The target is a STAS domain-containing protein from Sphingomonadales.

Target sequence: MVVVFGESANIRAIEGIRTTLLEAFQLHDDLELDVSQVAEADLSFLQLIEAARKFAATEGKRIRLTAPATASLAALLDRAGILAGDPAGIDDFWLKGDVQ

Starting nanobody, numbered sequentially along its chain: QVQLQESGGGLVQAGGSLRLSCAASGNTSSIISMGWYRQAPGKEREFVAGITRDGIAFYADSVKGRFTISRDNAKNTVYLQMNSLKPEDTAVYYCAVSSGRVLDFGLSGIYWGQGTQVTVSS

A model of the two together, with the target as the first chain:
Amino acid sequence: MVVVFGESANIRAIEGIRTTLLEAFQLHDDLELDVSQVAEADLSFLQLIEAARKFAATEGKRIRLTAPATASLAALLDRAGILAGDPAGIDDFWLKGDVQ
Amino acid sequence: QVQLQESGGGLVQAGGSLRLSCAASGNTSSIISMGWYRQAPGKEREFVAGITRDGIAFYADSVKGRFTISRDNAKNTVYLQMNSLKPEDTAVYYCAVSSGRVLDFGLSGIYWGQGTQVTVSS
Repeated sequence: MVVVFGESANIRAIEGIRTTLLEAFQLHDDLELDVSQVAEADLSFLQLIEAARKFAATEGKRIRLTAPATASLAALLDRAGILAGDPAGIDDFWLKGDVQ
Repeated sequence: QVQLQESGGGLVQAGGSLRLSCAASGNTSSIISMGWYRQAPGKEREFVAGITRDGIAFYADSVKGRFTISRDNAKNTVYLQMNSLKPEDTAVYYCAVSSGRVLDFGLSGIYWGQGTQVTVSS
């Protein structure tokens, strides 16, 4: 299942996004996220996607990006300190996307 | 209490394009997601694409990159732009609407259209 987000992925939109991902995981074991259209994201979006990664791992499910994070998301990741030295594969999820 | 009017089906050659439309009327206030399923002869109805009121789109892997779903909330209308059509896309396409954010099997409260035939000749 491919999930394509709109331009806004911020605190105002986050409850809708959360509910959507939960429903998608009820139906599918492998989600591919397309964030290429996201222009307005904040820390709440990053935290939600990280929670979804943990949930998927616990449930034996998979989640990945269709492409590497956009410049705007990469800047947000950098400002939040998320890319600074996490060897657990969080940089691979955000920066490599569906390369492998 | 919800009525769905589908249009845009037809016959097209492989590699061609079609655009499906579905307008919802009646008691539409509970509709969160709109989208399309399809059923080929002898097969089960399968999910194609869906979109939420706030613009999150979903695609089956088989149509990724070829089909684009969009929605006009003011008109309660969903559109499916189908490009690079293949003979295996031949099916009856059903408009569906739901109070859930992801169109899925097994949710009560899904309303179905009558279906529109799409035929892709090789």

Every structure and outcome here is computed rather than measured, with each effect judged from a prediction of how the two proteins meet.

## Mutant 1: positions 56 and 100

The first mutant changes I to L at position 56, in CDR2, and G to P at position 100, in CDR3. It is expected to reduce affinity sharply relative to the starting design, which remains the template, the best design so far.

In the template, I56 rests against target F5, I17 and T20, while G100 only grazes target E23. The mutant cannot be placed reliably on the target. Leucine's different branching may fit poorly, or proline may constrain the loop, but the two effects cannot be separated.

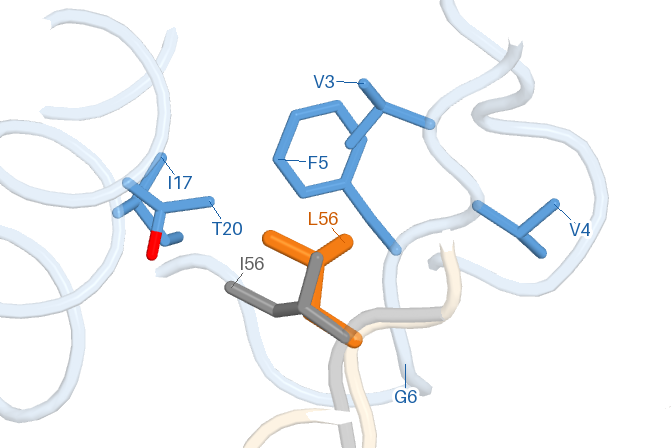
I to L at position 56, overlaid on the template's pose, with the old side chain gray, the new one orange and target residues including F5, I17 and T20 blue. Here and below, any dashes link polar atoms that lie close in one sampled model; the text follows the consensus of the predictions, so the two can differ.

## Mutant 2: position 109

Substituting G to D at position 109 is expected to leave affinity essentially unchanged. This CDR3 position makes no lasting contact with the target as either residue, so the added carboxylate presumably has nothing to attract or repel. The template is kept.

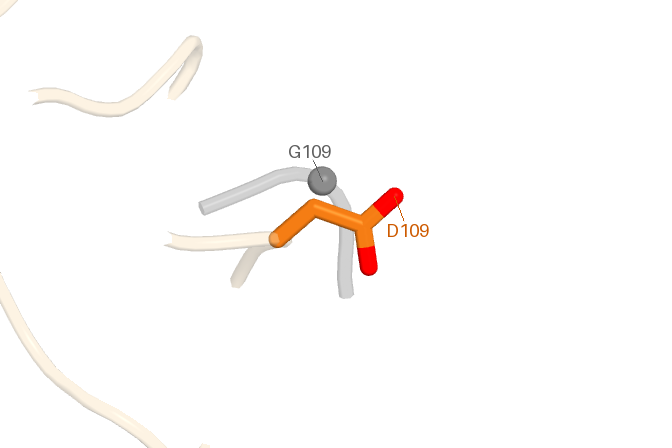
G to D at position 109, with no target residue near enough to show.

## Mutant 3: positions 54, 55 and 58

Three CDR2 substitutions come together: D to E at position 54, G to A at position 55 and F to Y at position 58. Little change in affinity is expected, and none is adopted.

Position 54 loses a marginal contact with target G16, and position 55 still only skims target V4 and G6. Y58 keeps target M1 and V3 but gives up T20, while binder F105 gains contact with target E23 and Q26. The losses and gains may roughly cancel.

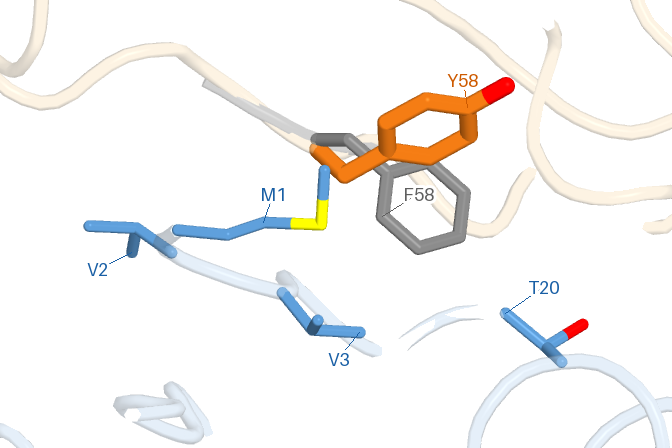
F to Y at position 58, beside target M1, V2, V3 and T20.

## Mutant 4: position 52

A single CDR2 substitution, T to N at position 52, is expected to enhance affinity. Threonine scarcely reaches target T20, whereas asparagine forms a hydrogen bond with it. The amide carries its polar atoms one bond farther from the backbone than threonine's hydroxyl, which probably closes the gap. This mutant becomes the template.

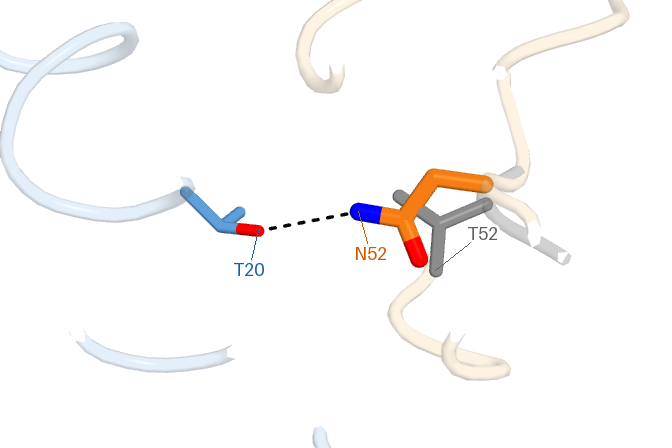
T to N at position 52, with target T20.

## Mutant 5: positions 102, 104 and 105

In CDR3, V to G at position 102, D to W at position 104 and F to R at position 105 are together expected to reduce affinity greatly.

The template's V102 lies against target E23, A24 and L27, and its backbone hydrogen bonds to E23. F105 covers E23, Q26 and L27 on the same target helix, and D104 brushes L27. No dependable binding arrangement emerges for the mutant. The loss of two hydrophobic side chains is a plausible cause, though the bulky tryptophan may also interfere.

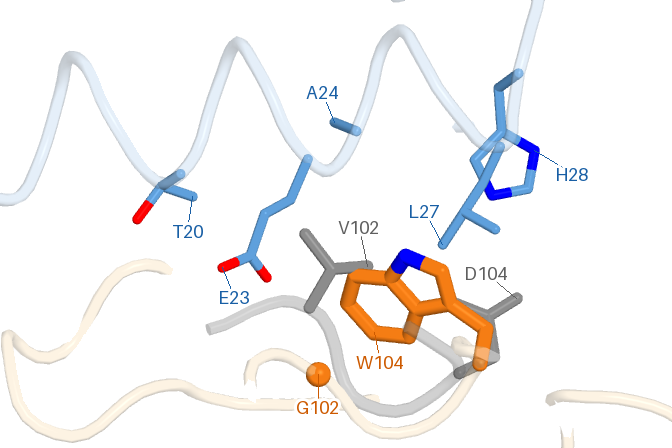
V to G at position 102 and D to W at position 104, overlaid on the template's pose near target E23, A24 and L27.

## Mutant 6: positions 58, 101 and 105

This mutant carries F to M at position 58, R to I at position 101 and F to I at position 105. The combination is expected to reduce affinity and is set aside.

I101 preserves arginine's contacts with target T19 and T20 and its backbone hydrogen bond to E23. The losses lie elsewhere: M58 no longer reaches target T20, I105 lets go of the helix, and binder V102 loses target A24. Thinner packing along the helix probably accounts for the decline.

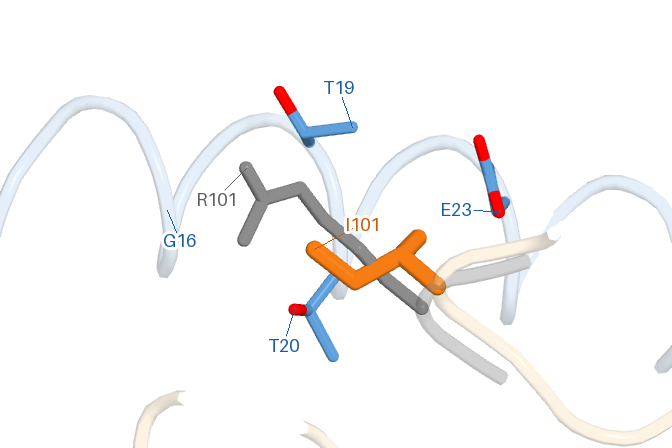
R to I at position 101, against target G16, T19, T20 and E23.

## Mutant 7: position 102

On its own, V to G at position 102 is expected to reduce affinity, so valine stays. The backbone hydrogen bond to target E23 survives, but the packing against E23, A24 and L27 disappears. Binder K64 also switches its salt bridge from target E32 to D34.

The comparison suggests that valine's side chain contributes beyond what its backbone provides. Since the decline is smaller than in mutant 5, the other substitutions there probably add to the damage.

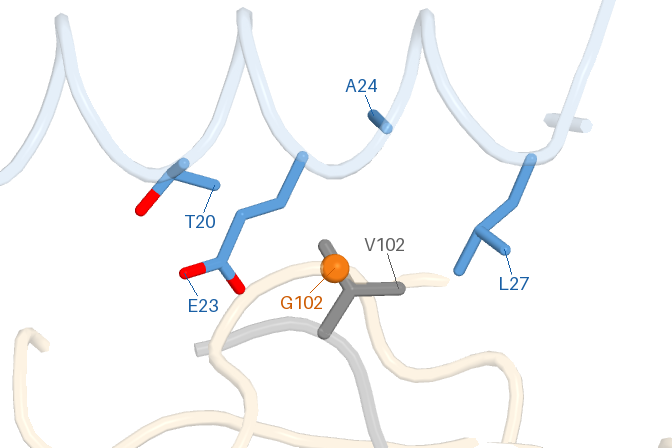
V to G at position 102, facing target T20, E23, A24 and L27.

## Mutant 8: positions 58, 100 and 101

Combining F to Q at position 58, G to R at position 100 and R to K at position 101 is expected to reduce affinity severely.

In the template, F58 contacts target M1, V3 and T20, G100 just reaches E23, and R101 lies along T19 and T20. The mutant's placement is too uncertain to give contacts. Polar glutamine may suit the nonpolar M1 and V3 poorly, but no substitution can be blamed individually.

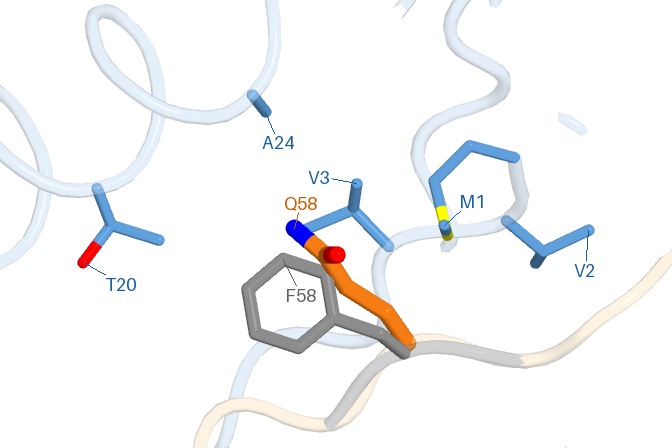
F to Q at position 58, overlaid on the template's pose near target M1, V3 and T20.

## Mutant 9: positions 102 and 105

Here the substitutions are V to L at position 102 and F to P at position 105. They are expected to reduce affinity markedly.

Both original residues press on the target helix around E23 and L27, and the mutant yields no trustworthy complex. Leucine may be too long for valine's place, while proline removes an aromatic ring and restricts the backbone. Either could unseat CDR3.

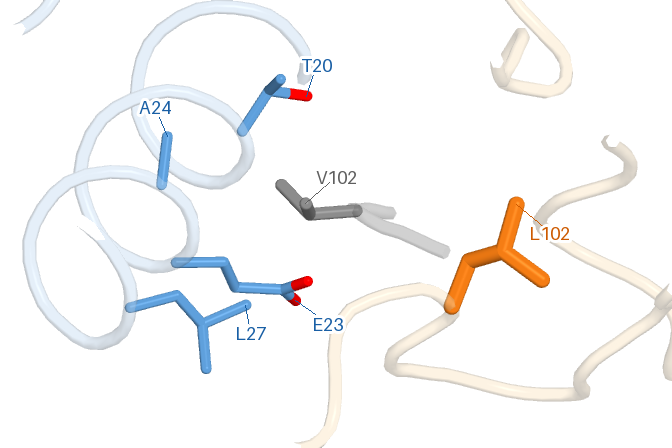
V to L at position 102, overlaid on the template's pose beside target T20, E23, A24 and L27.

## Mutant 10: positions 58 and 104

Pairing F to L at position 58 with D to N at position 104 is expected to enhance affinity, and both substitutions join N52 in the template.

L58 retains target M1 and V3 while losing T20, so an aromatic ring appears unnecessary here. N104 lightly touches target Q26 as well as L27. Removing a negative charge from a loop that binds near target E23 might help, but the contacts neither explain the gain clearly nor assign it to one substitution.

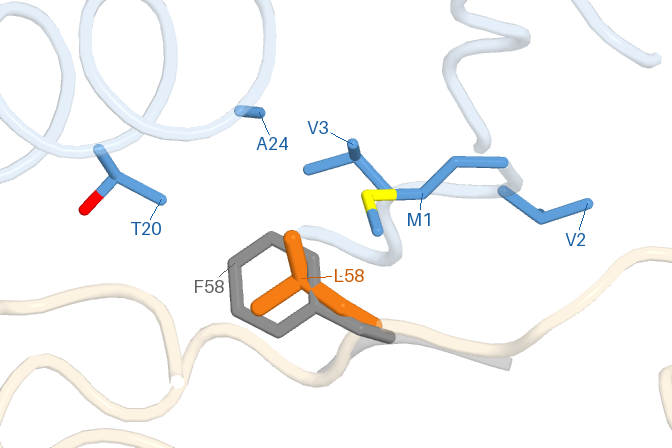
F to L at position 58, with target M1, V3, T20 and A24.

## Mutant 11: positions 56, 100 and 107

The next mutant has I to T at position 56, G to N at position 100 and L to T at position 107. It is expected to reduce affinity steeply.

T56 keeps target F5 and T20 but loses I17, and positions 100 and 107 lose their faint contacts. Binder R101 releases target G16 and T20, and its backbone hydrogen bond to E23 passes to binder L103. New contacts from binder D54 to target A13 and from binder L58 to target A24 apparently do not compensate.

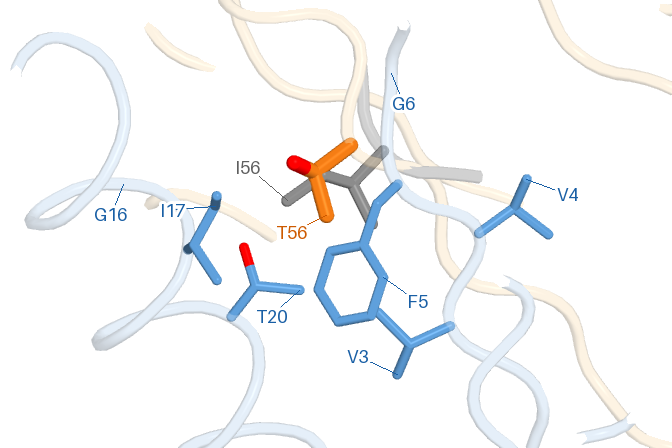
I to T at position 56, among target F5, I17 and T20.

## Mutant 12: position 33

In CDR1, S to T at position 33 is expected to reduce affinity drastically. S33 has no persistent target contact, yet the mutant cannot be positioned with confidence, so the contacts offer no explanation. The added methyl group might disturb the binder's own loops. A conservative substitution away from the contact surface is not necessarily harmless.

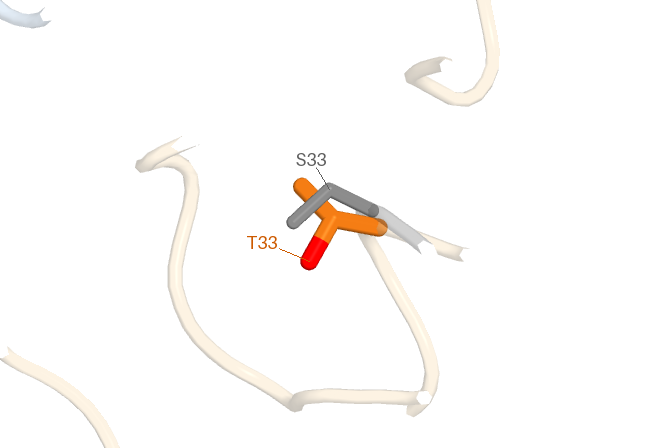
S to T at position 33, with no target residue within drawing range.

## Mutant 13: positions 32, 52 and 58

Together, I to N at position 32, N to Q at position 52 and L to F at position 58 are expected to reduce affinity greatly.

Position 32 stays off the target. Q52 keeps the hydrogen bond to target T20, and both Q52 and F58 now lean on that residue, while binder I56 loses target I17 and T20. The two larger side chains may crowd I56 out, gaining contacts at their neighbour's expense.

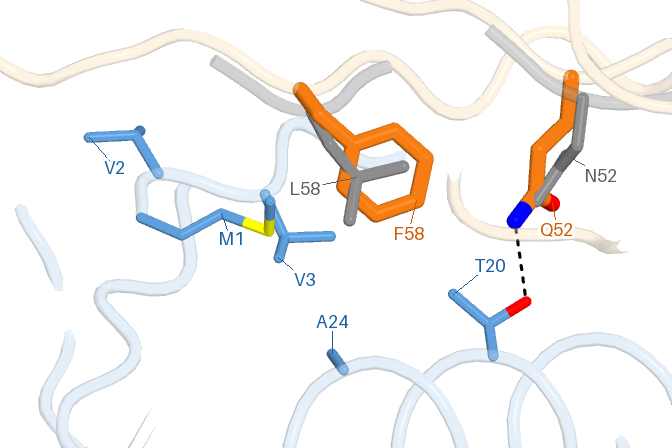
L to F at position 58 and N to Q at position 52, near target M1, V3 and T20.

## Mutant 14: positions 56, 58 and 107

This mutant introduces I to S at position 56, L to I at position 58 and L to D at position 107. The set is expected to reduce affinity sharply.

S56 only skims the patch that isoleucine fills, I58 trades target V3 for T20 and A24, and D107 makes no stable contact. Binder R101 again loses target G16, T20 and its hydrogen bond to E23. The parallel with mutant 11 suggests that position 56 needs hydrophobic bulk, although both mutants also replace L107.

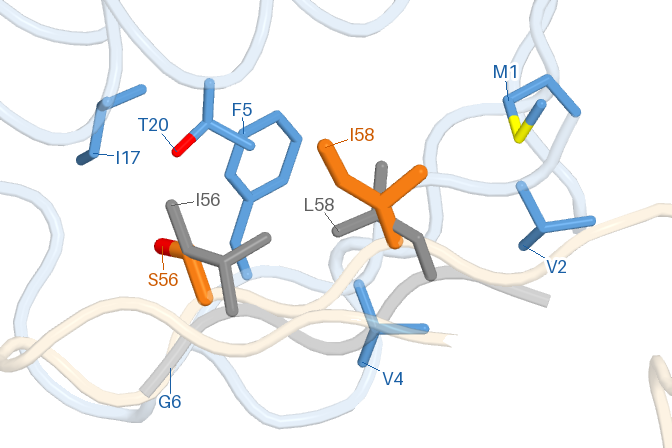
L to I at position 58 and I to S at position 56, with target M1, F5, I17 and T20.

## Mutant 15: position 102

Changing V to Y at position 102 is expected to reduce affinity severely. In the current template, valine sits against target T20, E23 and A24. Tyrosine instead meets G16, T19 and E23, and the backbone hydrogen bond is lost. Binder I56 also loses target F5, and binder R101 loses target G16 and T19. The ring seems too large for the site, so that accommodating it disturbs both CDR2 and CDR3.

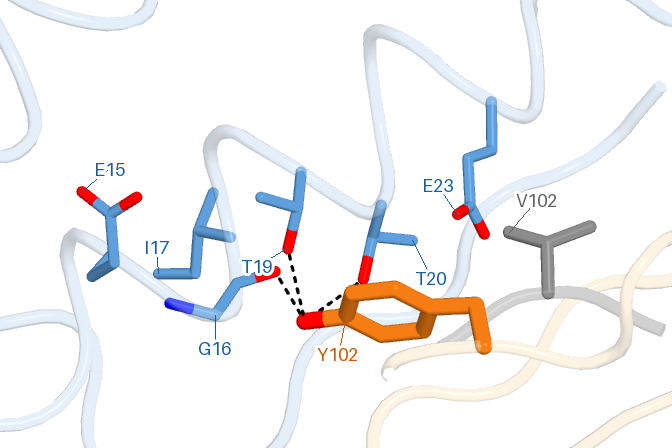
V to Y at position 102, with the template overlaid on the mutant's pose near target G16, T19 and E23.

## Mutant 16: positions 59, 101 and 102

The substitutions Y to F at position 59, R to S at position 101 and V to F at position 102 are expected to reduce affinity by a wide margin.

F59 preserves the backbone hydrogen bond to target V2 and the contact with V4. In CDR3, S101 touches only target E23 and F102 only T20, and both backbone hydrogen bonds to E23 vanish. This again suggests a poor fit for rings at position 102, though shortening R101 may contribute.

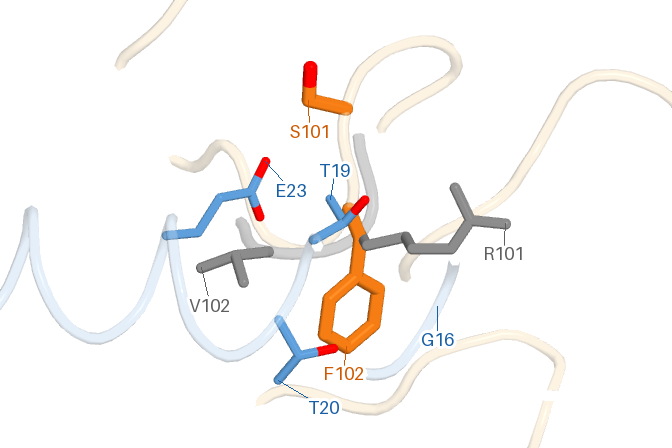
V to F at position 102 and R to S at position 101, with the template overlaid on the mutant's pose near target T19, T20 and E23.

## Mutant 17: positions 32, 100 and 108

This mutant combines I to N at position 32, G to R at position 100 and S to P at position 108. It is expected to enhance affinity and becomes the template.

Direct contacts do not explain the gain: positions 32 and 108 remain off the target, and R100, like glycine, only grazes target E23. Arginine might attract that glutamate, or proline might steady CDR3. N32 and R100 also occur in mutants 13 and 8, respectively, so a poor combination does not rule out each of its members.

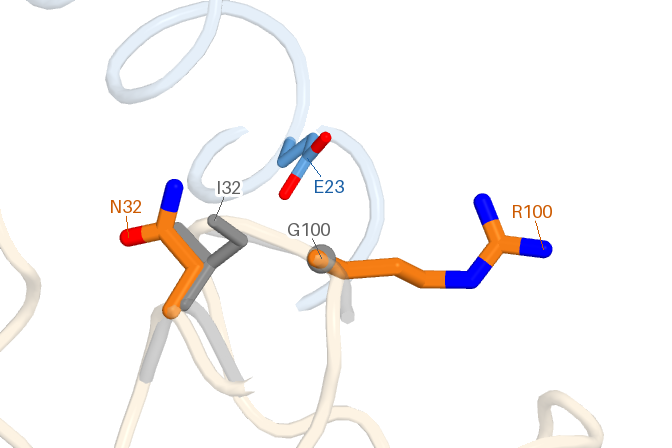
G to R at position 100 and I to N at position 32, with target E23.

## The resulting design

Mutant 17 is the best design overall and is expected to enhance affinity greatly over the starting nanobody. It carries N32, N52, L58, R100, N104 and P108.

Final sequence: QVQLQESGGGLVQAGGSLRLSCAASGNTSSINSMGWYRQAPGKEREFVAGINRDGIALYADSVKGRFTISRDNAKNTVYLQMNSLKPEDTAVYYCAVSSRRVLNFGLPGIYWGQGTQVTVSS

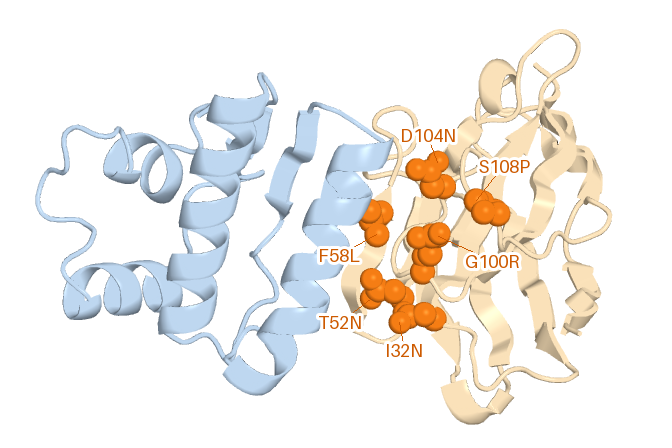
The final complex, with the target pale blue, the binder pale orange and side chains that differ from the start as orange spheres.

The predictions favor a binder that holds both the target's first strand and its helix from G16 to L27. Along the strand, binder A57 and Y59 pair backbone to backbone with target V4 and V2, supported by framework residues F47, D61 and K64. Position 58 appears to suit a hydrophobic side chain such as leucine against target M1 and V3. Isoleucine at position 56 bridges strand and helix through target F5, I17 and T20.

On the helix, the favored residues are asparagine at position 52, which hydrogen bonds to target T20, and a compact valine at position 102. The backbones of binder R101 and V102 both bond to target E23, with the long R101 side chain lying across G16, T19 and T20. Binder D54 and N104 flank this site, at target G16 and L27 respectively.

The clearest things to avoid are glycine or an aromatic ring at position 102 and threonine at position 33. With less certainty, because the evidence comes from combined substitutions, the predictions also disfavor small polar residues at position 56, enlarging positions 52 and 58 together, and replacing F105.